Ranking minibinder variants against an HPr family phosphocarrier protein

The target is an HPr family phosphocarrier protein from a Poribacteria bacterium.

Target sequence: MVAKKNIIVSMRIDVKKANRIADVAKGFESKISLQKELMKANAKSIMGVIMLVADEGDELEIIADGVDSDAAIKTLENLISG

Starting binder: SLKEELEELGRRFSRVVIEIIREAARSKRRAGLRRLFEELRRLQQDFIEVVEEINEEGEEGIDLEEFRRAFRDELREAARLARELMRR

A model of the two together, with the target as the first chain:
């Protein structure tokens, strides 16, 4: 049950936002990745999210594999693109 | 600022990973790859120092042990990808 969606970052992802993204992602059973260009990061890892260096306007792909993949993508899209 | 320092470290890490991909896929020089991975390892201490300072300021708490583990995992994934690309 792999779901994918491309989104646009609405605000630069700083340390505080990265920590919140990781915390929210941990609430899902799905394995979740965020990909920017060649960089792919574990969304449940604050280090992984920080290393993406995602700025406003950057395109990310959310990749979720699990039983709650659709909910995970929608929740993270709202948090990152909202 | 500490946030700007962390962003710069992230940019440096990303750039080195991209160079690792290019080296493994194209030039395939082991000495070049070893130097690039040493650069990634040296960045770890810089990341840890900034995270410690962020935690001291109290605005955002980052689990340092989890951060160290996550950094190690990123290094391992880069190495796995490099080995895969070297085979091609």
């Amino acid at each position: 049950m792999v779901a994918k969606k491309n989104i646009i970052v609405s605000m630069r992802i700083d340390v505080k936002k990265a920590n919140r993204i990781a915390d929210v992602a941990k609430g899902f059973e799905s394995k979740i990745s965020l990909q920017k260009e060649l960089m792919k990061a574990n969304a449940k890892s604050i280090m992984g999210v920080i290393m993406l260096v995602a700025d406003e306007g950057d395109e990310l792909e959310i990749i979720a594999d699990g039983v709650d993949s659709d909910a995970a993508i929608k929740t993270l899209e709202n948090l990152i693109s909202g | 600022s500490l946030k700007e320092e962390l962003e710069e470290l992230g940019r440096r890490f990303s750039r080195v990973v991209i160079e690792i991909i290019r080296e493994a896929a194209r030039s395939k020089r082991r000495a070049g790859l070893r130097r690039l991975f040493e650069e990634l390892r040296r960045l770890q201490q810089d990341f840890i120092e900034v995270v410690e300072e962020i935690n001291e300021e109290g605005e955002e708490g980052i689990d340092l042990e989890e951060f160290r583990r996550a950094f190690r995992d990123e290094l391992r994934e880069a190495a796995r990808l490099a080995r895969e690309l070297m085979r091609r």

No experiment stands behind these structures or binding outcomes; all are computed predictions.

A binder carrying p.Glu60Gln and p.Ile62Val binds about as well as the starting design: true or false? False; it is predicted to bind worse. In the binder's loop, Glu60 hydrogen-bonds to target Asn19 and Ile62 rests against target Ile46. The variant cannot be placed reliably, so the cause is unclear, and the start remains the incumbent.

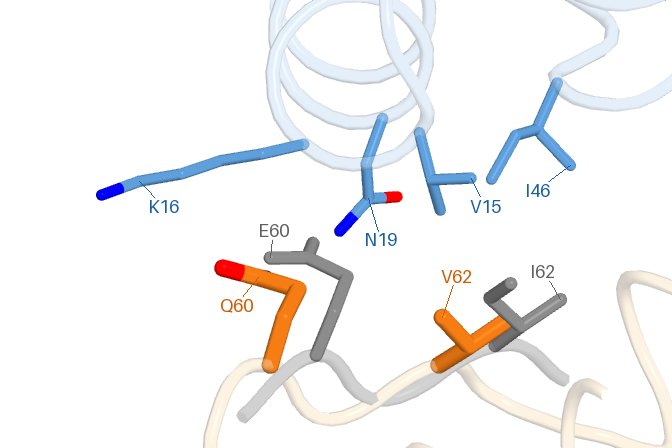
Edits p.Glu60Gln and p.Ile62Val near target Asn19 and Ile46, with old side chains gray, new ones orange and target residues blue. Dashes in these pictures mark polar contacts in a single prediction; the description keeps to bonds found in a majority of the models.

Is p.Glu74Asp, in helix 3, positive, negative or null for affinity? Negative, the prediction says. Binder Glu74 lies against target Met51. The variant's placement is too uncertain to explain the loss.

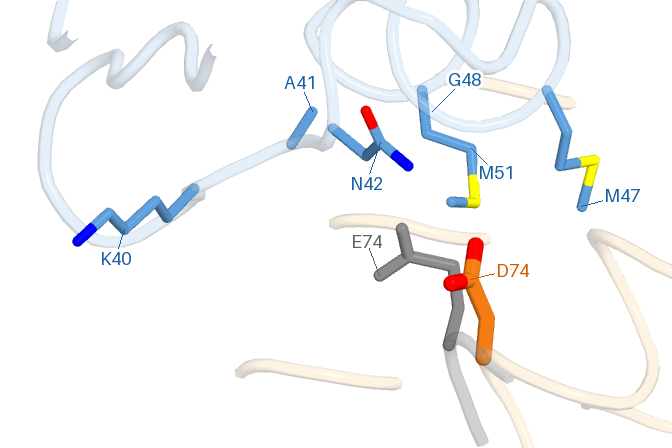
Edit p.Glu74Asp near target Asn42, Met47 and Met51.

Would you expect p.Ala70Asp, also in helix 3, to destabilise the complex? No, it is predicted to stabilise it greatly. Alanine touches target Met47, whereas aspartate meets target Ser45 and hydrogen-bonds to it. A carboxylate is a good partner for a hydroxyl, which probably explains the gain. This variant becomes the incumbent.

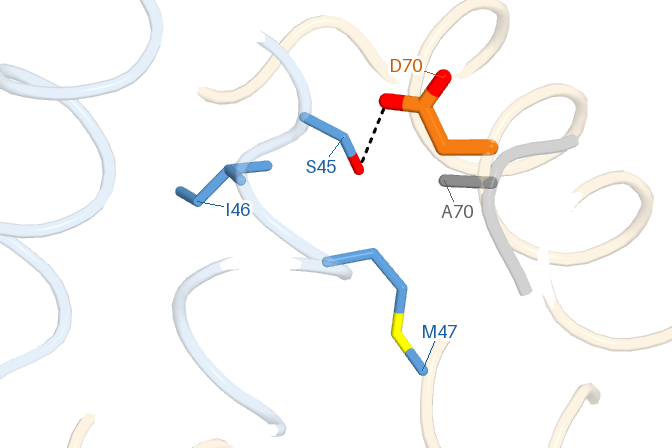
Edit p.Ala70Asp beside target Ser45, Ile46 and Met47.

Is it true that p.Phe13Ala in helix 1, with p.Phe47Met in helix 2, leaves binding about the same? No, predicted binding improves, and both edits are kept. Binder Phe13 touches target Met47 and Met51, while alanine keeps only the latter. The binder's new Met47 just grazes the target's Met47. Shedding rigid rings may relieve crowding, though this trial cannot divide the credit.

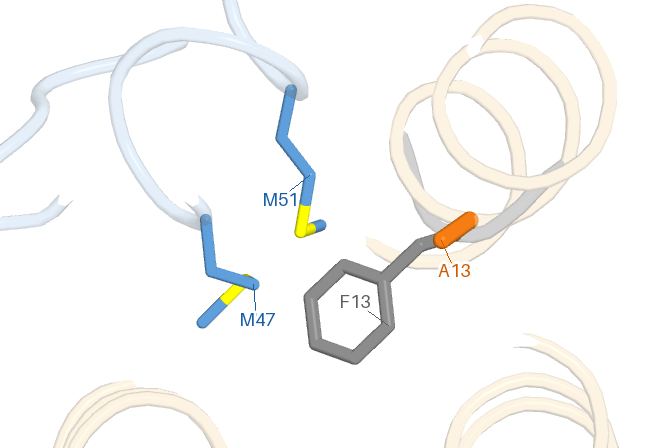
Edit p.Phe13Ala beside target Met47 and Met51.

How would you rate p.Ile62His with p.Asp70Asn: positive, negative or null? Strongly negative for predicted affinity. In the incumbent, Ile62 covers target Ile46 and Asp70 bonds to target Ser45. The edits make the first more polar and neutralise the second. Either could hurt, but there is no dependable model of the new contacts.

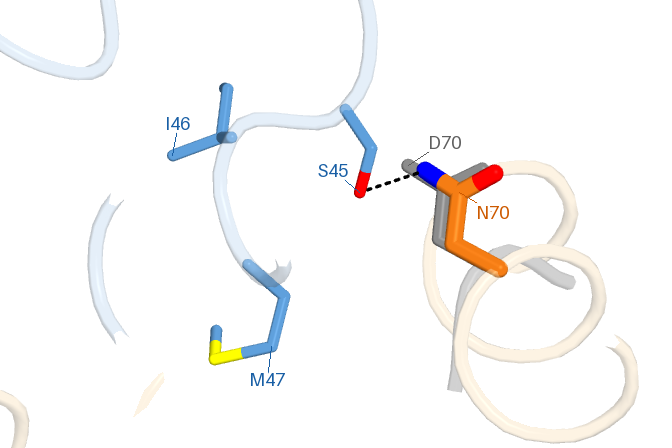
Edit p.Asp70Asn near target Ser45, Ile46 and Met47.

Should p.Phe71Ala, in helix 3, destabilise the complex? No, the modelled complex is more stable, and the edit joins the incumbent. Alanine still touches target Met47, which now meets binder Gln44 and Met47 in place of Asp70 and Glu74. Binder Ser14 also settles against target Met51. The smaller side chain seems to let the partners fit more closely.

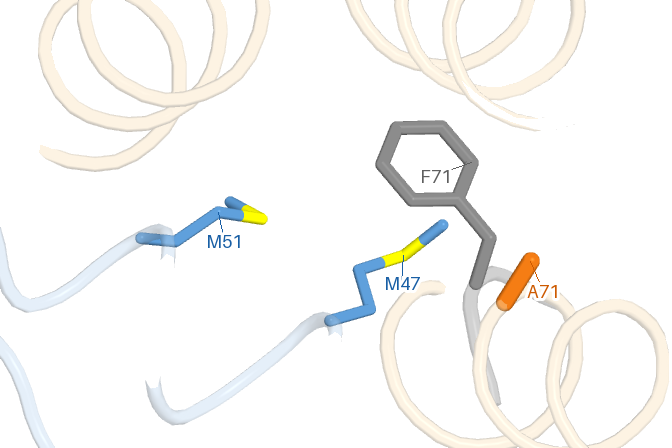
Edit p.Phe71Ala beside target Met47 and Met51.

With p.Val17Trp in helix 1 and p.Asp70Trp in helix 3, binding matches the incumbent's: true or false? False; it is predicted to be far weaker. Binder Trp17 keeps valine's contact with target Met39 and adds Met51. Binder Trp70 spreads over target Asn42, Lys44 and Ser45 but lacks aspartate's hydrogen bond. Losing that bond may outweigh the broader contact, although either ring could also crowd the site.

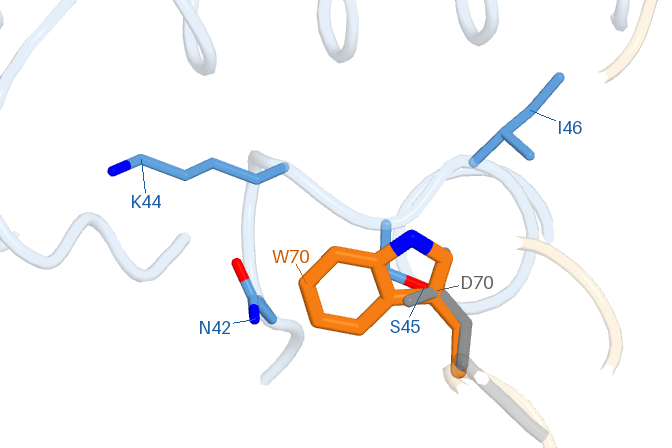
Edit p.Asp70Trp beside target Asn42, Lys44 and Ser45.

Are p.Glu66Trp and p.Ala71Met, both in helix 3, together positive, negative or null? Strongly negative for computed affinity. Tryptophan stays against target Lys26 but cannot keep glutamate's salt bridge. Binder Met71 touches target Met47, as alanine does, while binder Met47 loses that contact. Lost charge, added bulk or both could be responsible.

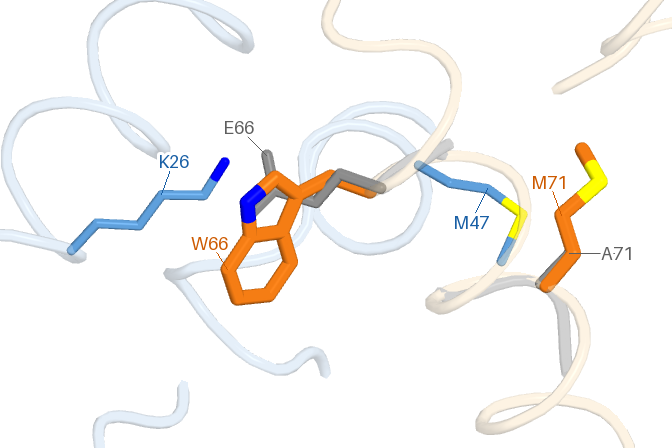
Edits p.Glu66Trp and p.Ala71Met beside target Lys26 and Met47.

Would p.Met47Phe, in helix 2, destabilise the complex? Yes, severely, by the prediction. The binder's methionine touches target Met47; phenylalanine also reaches target Ile50, but binder Ser14 no longer nestles against target Met51. A flexible chain probably fits here better than a rigid ring. This single edit isolates the value of the methionine introduced earlier.

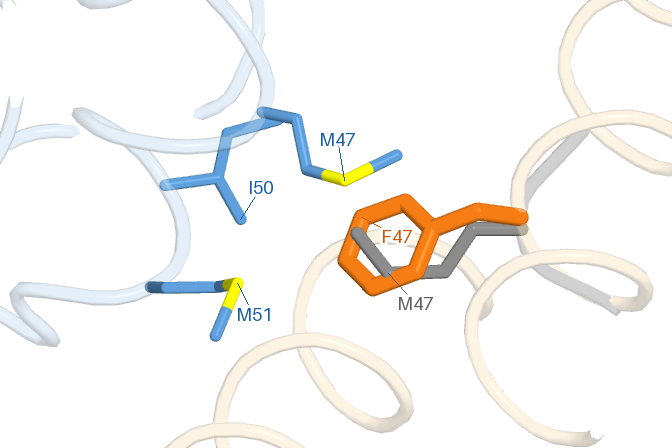
Edit p.Met47Phe beside target Met47, Ile50 and Met51.

True or false: p.Lys3Phe in helix 1, with p.Glu60Asp in the loop, leaves binding about equal? True in the prediction, so the incumbent stays. Phenylalanine keeps lysine's contact with target Val15 and adds Lys16. The shorter Asp60 gives up glutamate's hold on target Lys16 and Asn19. These changes may cancel, or each may matter little.

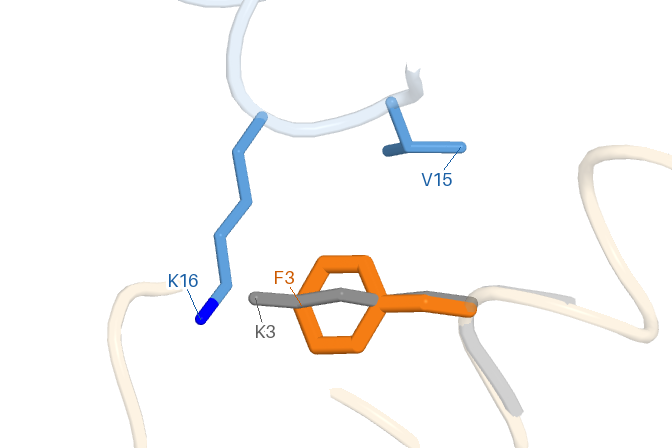
Edit p.Lys3Phe beside target Val15 and Lys16.

Is p.Gln44Ile, in helix 2, positive, negative or null? Null for predicted affinity, and it is not kept. Both side chains touch target Met47, which gains binder Glu74 as a neighbour and loses binder Met47. A more hydrophobic residue here seems only to redistribute the packing.

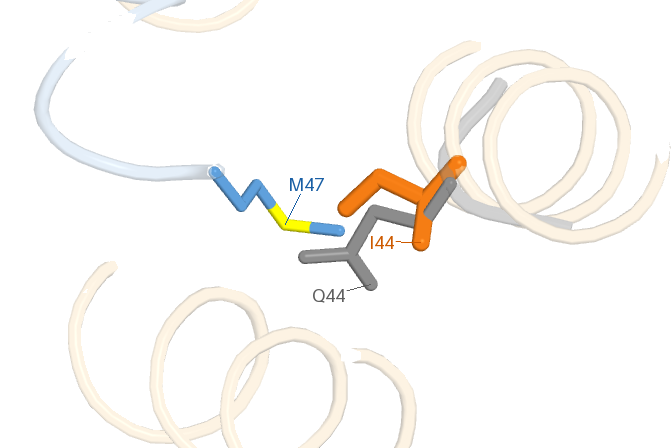
Edit p.Gln44Ile beside target Met47.

Would you expect p.Glu7Arg with p.Ala13Phe, both in helix 1, to destabilise the complex? Yes, the modelled complex is less stable. Binder Glu7 forms a salt bridge with target Arg12; arginine puts a like charge there and pairs with target Asp55 instead. Binder Phe13 reaches target Met47 again, while binder Gln44 loses it. Repulsion or renewed crowding could explain the result.

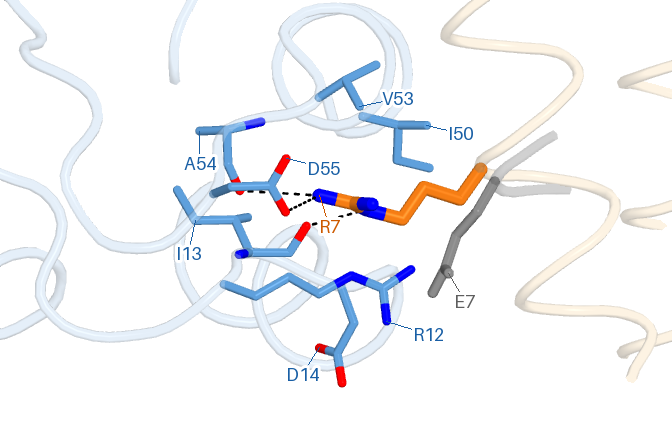
Edit p.Glu7Arg beside target Arg12, Val53 and Asp55.

A variant with p.Glu7Trp and p.Glu66Met binds about as well as the incumbent: true or false? True, as computed, and neither edit is kept. The salt bridges to target Arg12 and Lys26 both go, as do the hydrogen bonds to target Asn19. Methionine only brushes Lys26, but tryptophan lies across target Arg12, Val53, Ala54 and Asp55, which may compensate.

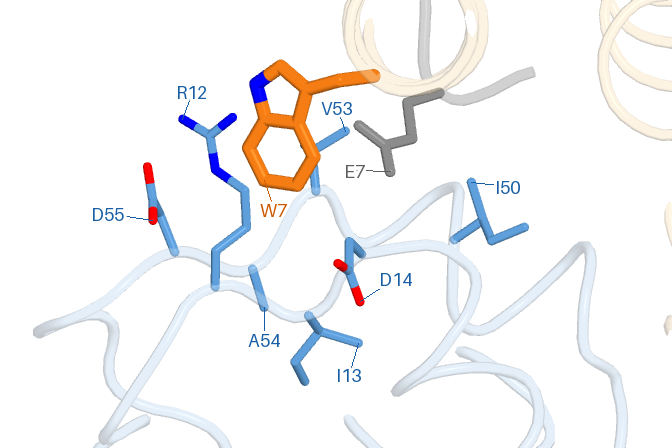
Edit p.Glu7Trp beside target Arg12, Val53, Ala54 and Asp55.

How would you rate p.Glu74Asp on the present incumbent? Null for predicted affinity, so Glu74 stays. That glutamate now only skims the target. Aspartate adds a hydrogen bond to target Ser45, while binder Glu66 loses its packing against target Lys26. The same edit hurts the starting design, so its effect appears to depend on its neighbours.

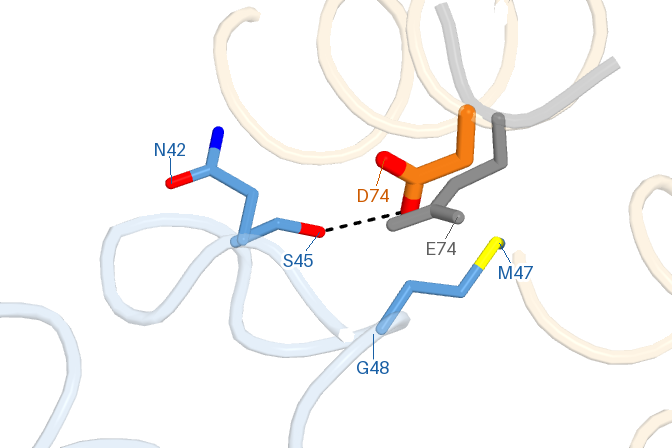
Edit p.Glu74Asp beside target Asn42, Ser45, Met47 and Gly48.

Should p.Gly10Ile in helix 1, with p.Glu60Gln in the loop, destabilise the complex? Yes, the predicted loss is large. Glycine lightly touches target Ile50, Met51 and Val53. Isoleucine presses on Ile50, while binder Leu6 loses that residue and binder Lys3 loses target Val15. Unlike glutamate, Gln60 holds no lasting contact. Bulk at position 10 may lift the helix, but Gln60 appears in an earlier weaker variant too.

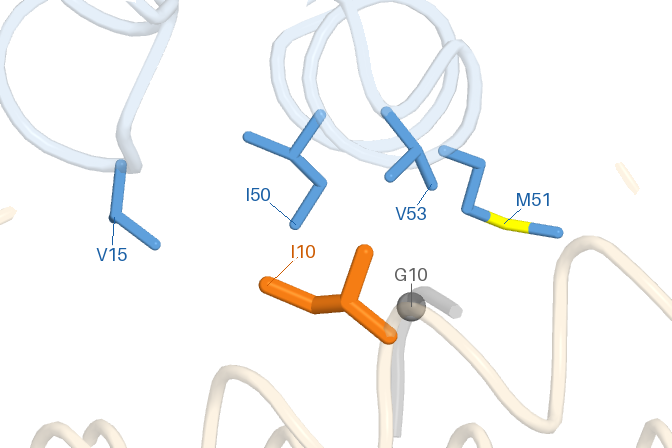
Edit p.Gly10Ile beside target Val15, Ile50, Met51 and Val53.

Is it true that p.Ser14Val and p.Ile18Ser, in helix 1, leave binding about unchanged? No, predicted binding is far worse. Valine still touches target Met51 but has no hydroxyl to bond to its backbone as Ser14 does. Binder Ser18 gives up isoleucine's contact with target Met39, and binder Val17 loses it too. Both the polar and the hydrophobic losses may contribute.

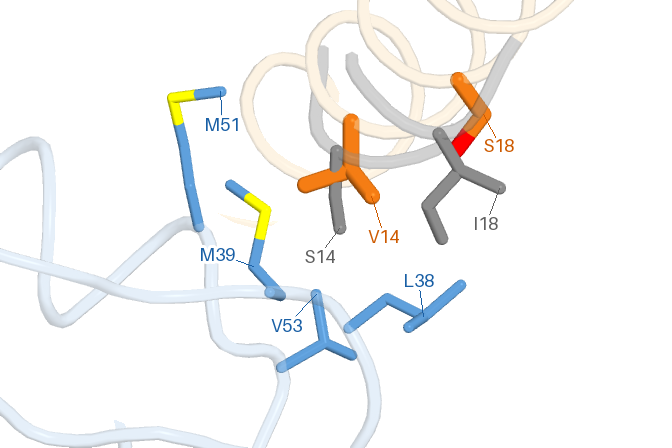
Edits p.Ser14Val and p.Ile18Ser near target Leu38, Met39 and Met51.

Is p.Ala71Tyr, in helix 3, positive, negative or null? Negative for modelled affinity. Tyrosine touches target Met47 as alanine does, but binder Met47 loses that contact, just as it does with Met71. A large residue at position 71 probably gets in its neighbour's way.

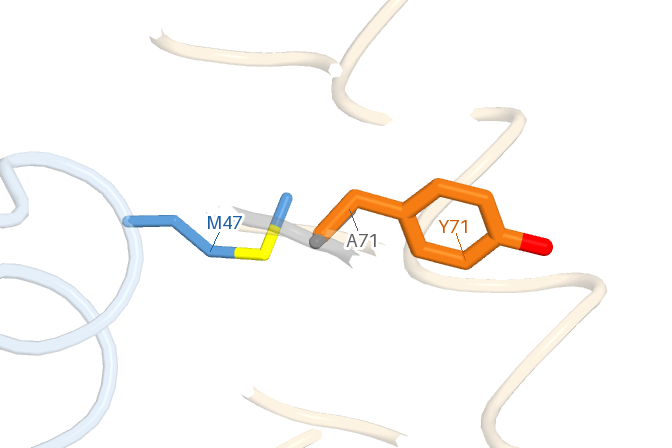
Edit p.Ala71Tyr beside target Met47.

Would p.Glu7Met destabilise the complex? No, predicted stability stays about the same, and the incumbent stands. Methionine loses the salt bridge to target Arg12 and the backbone hydrogen bond to target Val15. It also removes a like charge near target Asp14 and reaches target Ile50, which may balance the account.

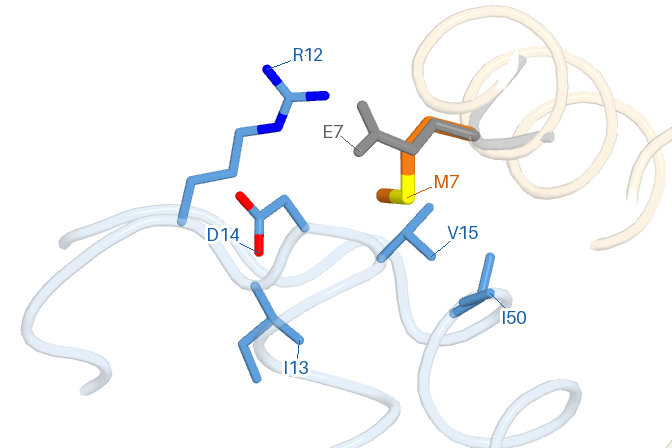
Edit p.Glu7Met beside target Arg12, Asp14, Val15 and Ile50.

With p.Phe67Pro in helix 3, binding is about equal: true or false? False; it is predicted to be much weaker. Phenylalanine covers target Ile46 and Met47, whereas proline scarcely reaches Met47, and binder Glu60 loses its bond to target Asn19. Proline offers less hydrophobic surface and probably distorts the helix as well.

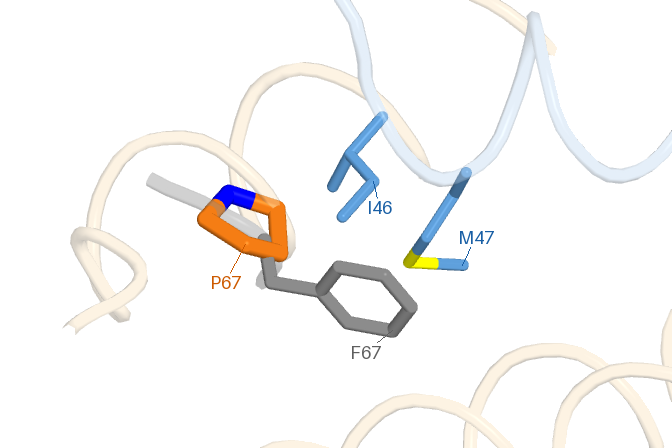
Edit p.Phe67Pro near target Ile46 and Met47.

The best design overall carries p.Phe13Ala, p.Phe47Met, p.Ala70Asp and p.Phe71Ala. It is predicted to bind far better than the start, with a confidently modelled interface.

Final binder: SLKEELEELGRRASRVVIEIIREAARSKRRAGLRRLFEELRRLQQDMIEVVEEINEEGEEGIDLEEFRRDARDELREAARLARELMRR

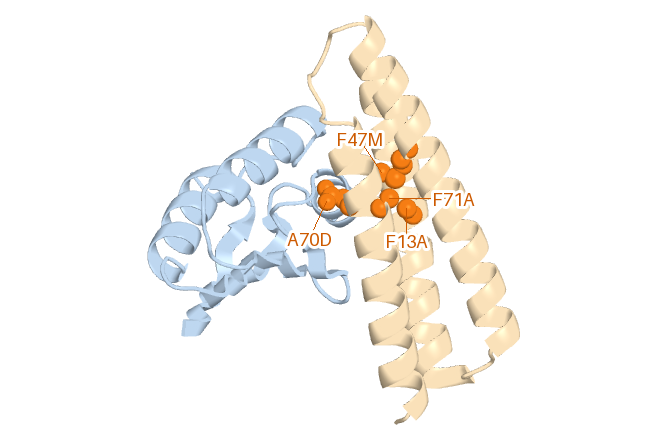
The whole final complex, with the target pale blue, the binder pale orange and the side chains that differ from the start as orange spheres.

What, then, does this target want? The predictions favor close, uncrowded hydrophobic cover over target Ile46, Met47, Ile50 and Met51. On the binder, that means Phe67 and Ile62, a flexible methionine at 47 and a small residue at 71. Paired edits suggest, less firmly, keeping binder positions 10 and 13 small and Val17 and Ile18 against target Met39.

Around that patch, the predictions favor aspartate at binder position 70 to bond with target Ser45, and probably serine at 14 for the backbone of target Met51. Binder positions 3, 7 and 44 appear more tolerant, and the salt bridges seem replaceable when other packing makes up for them. They disfavor rings at binder positions 47 and 71, proline at 67, and probably any replacement of Asp70 that gives up its hydrogen bond.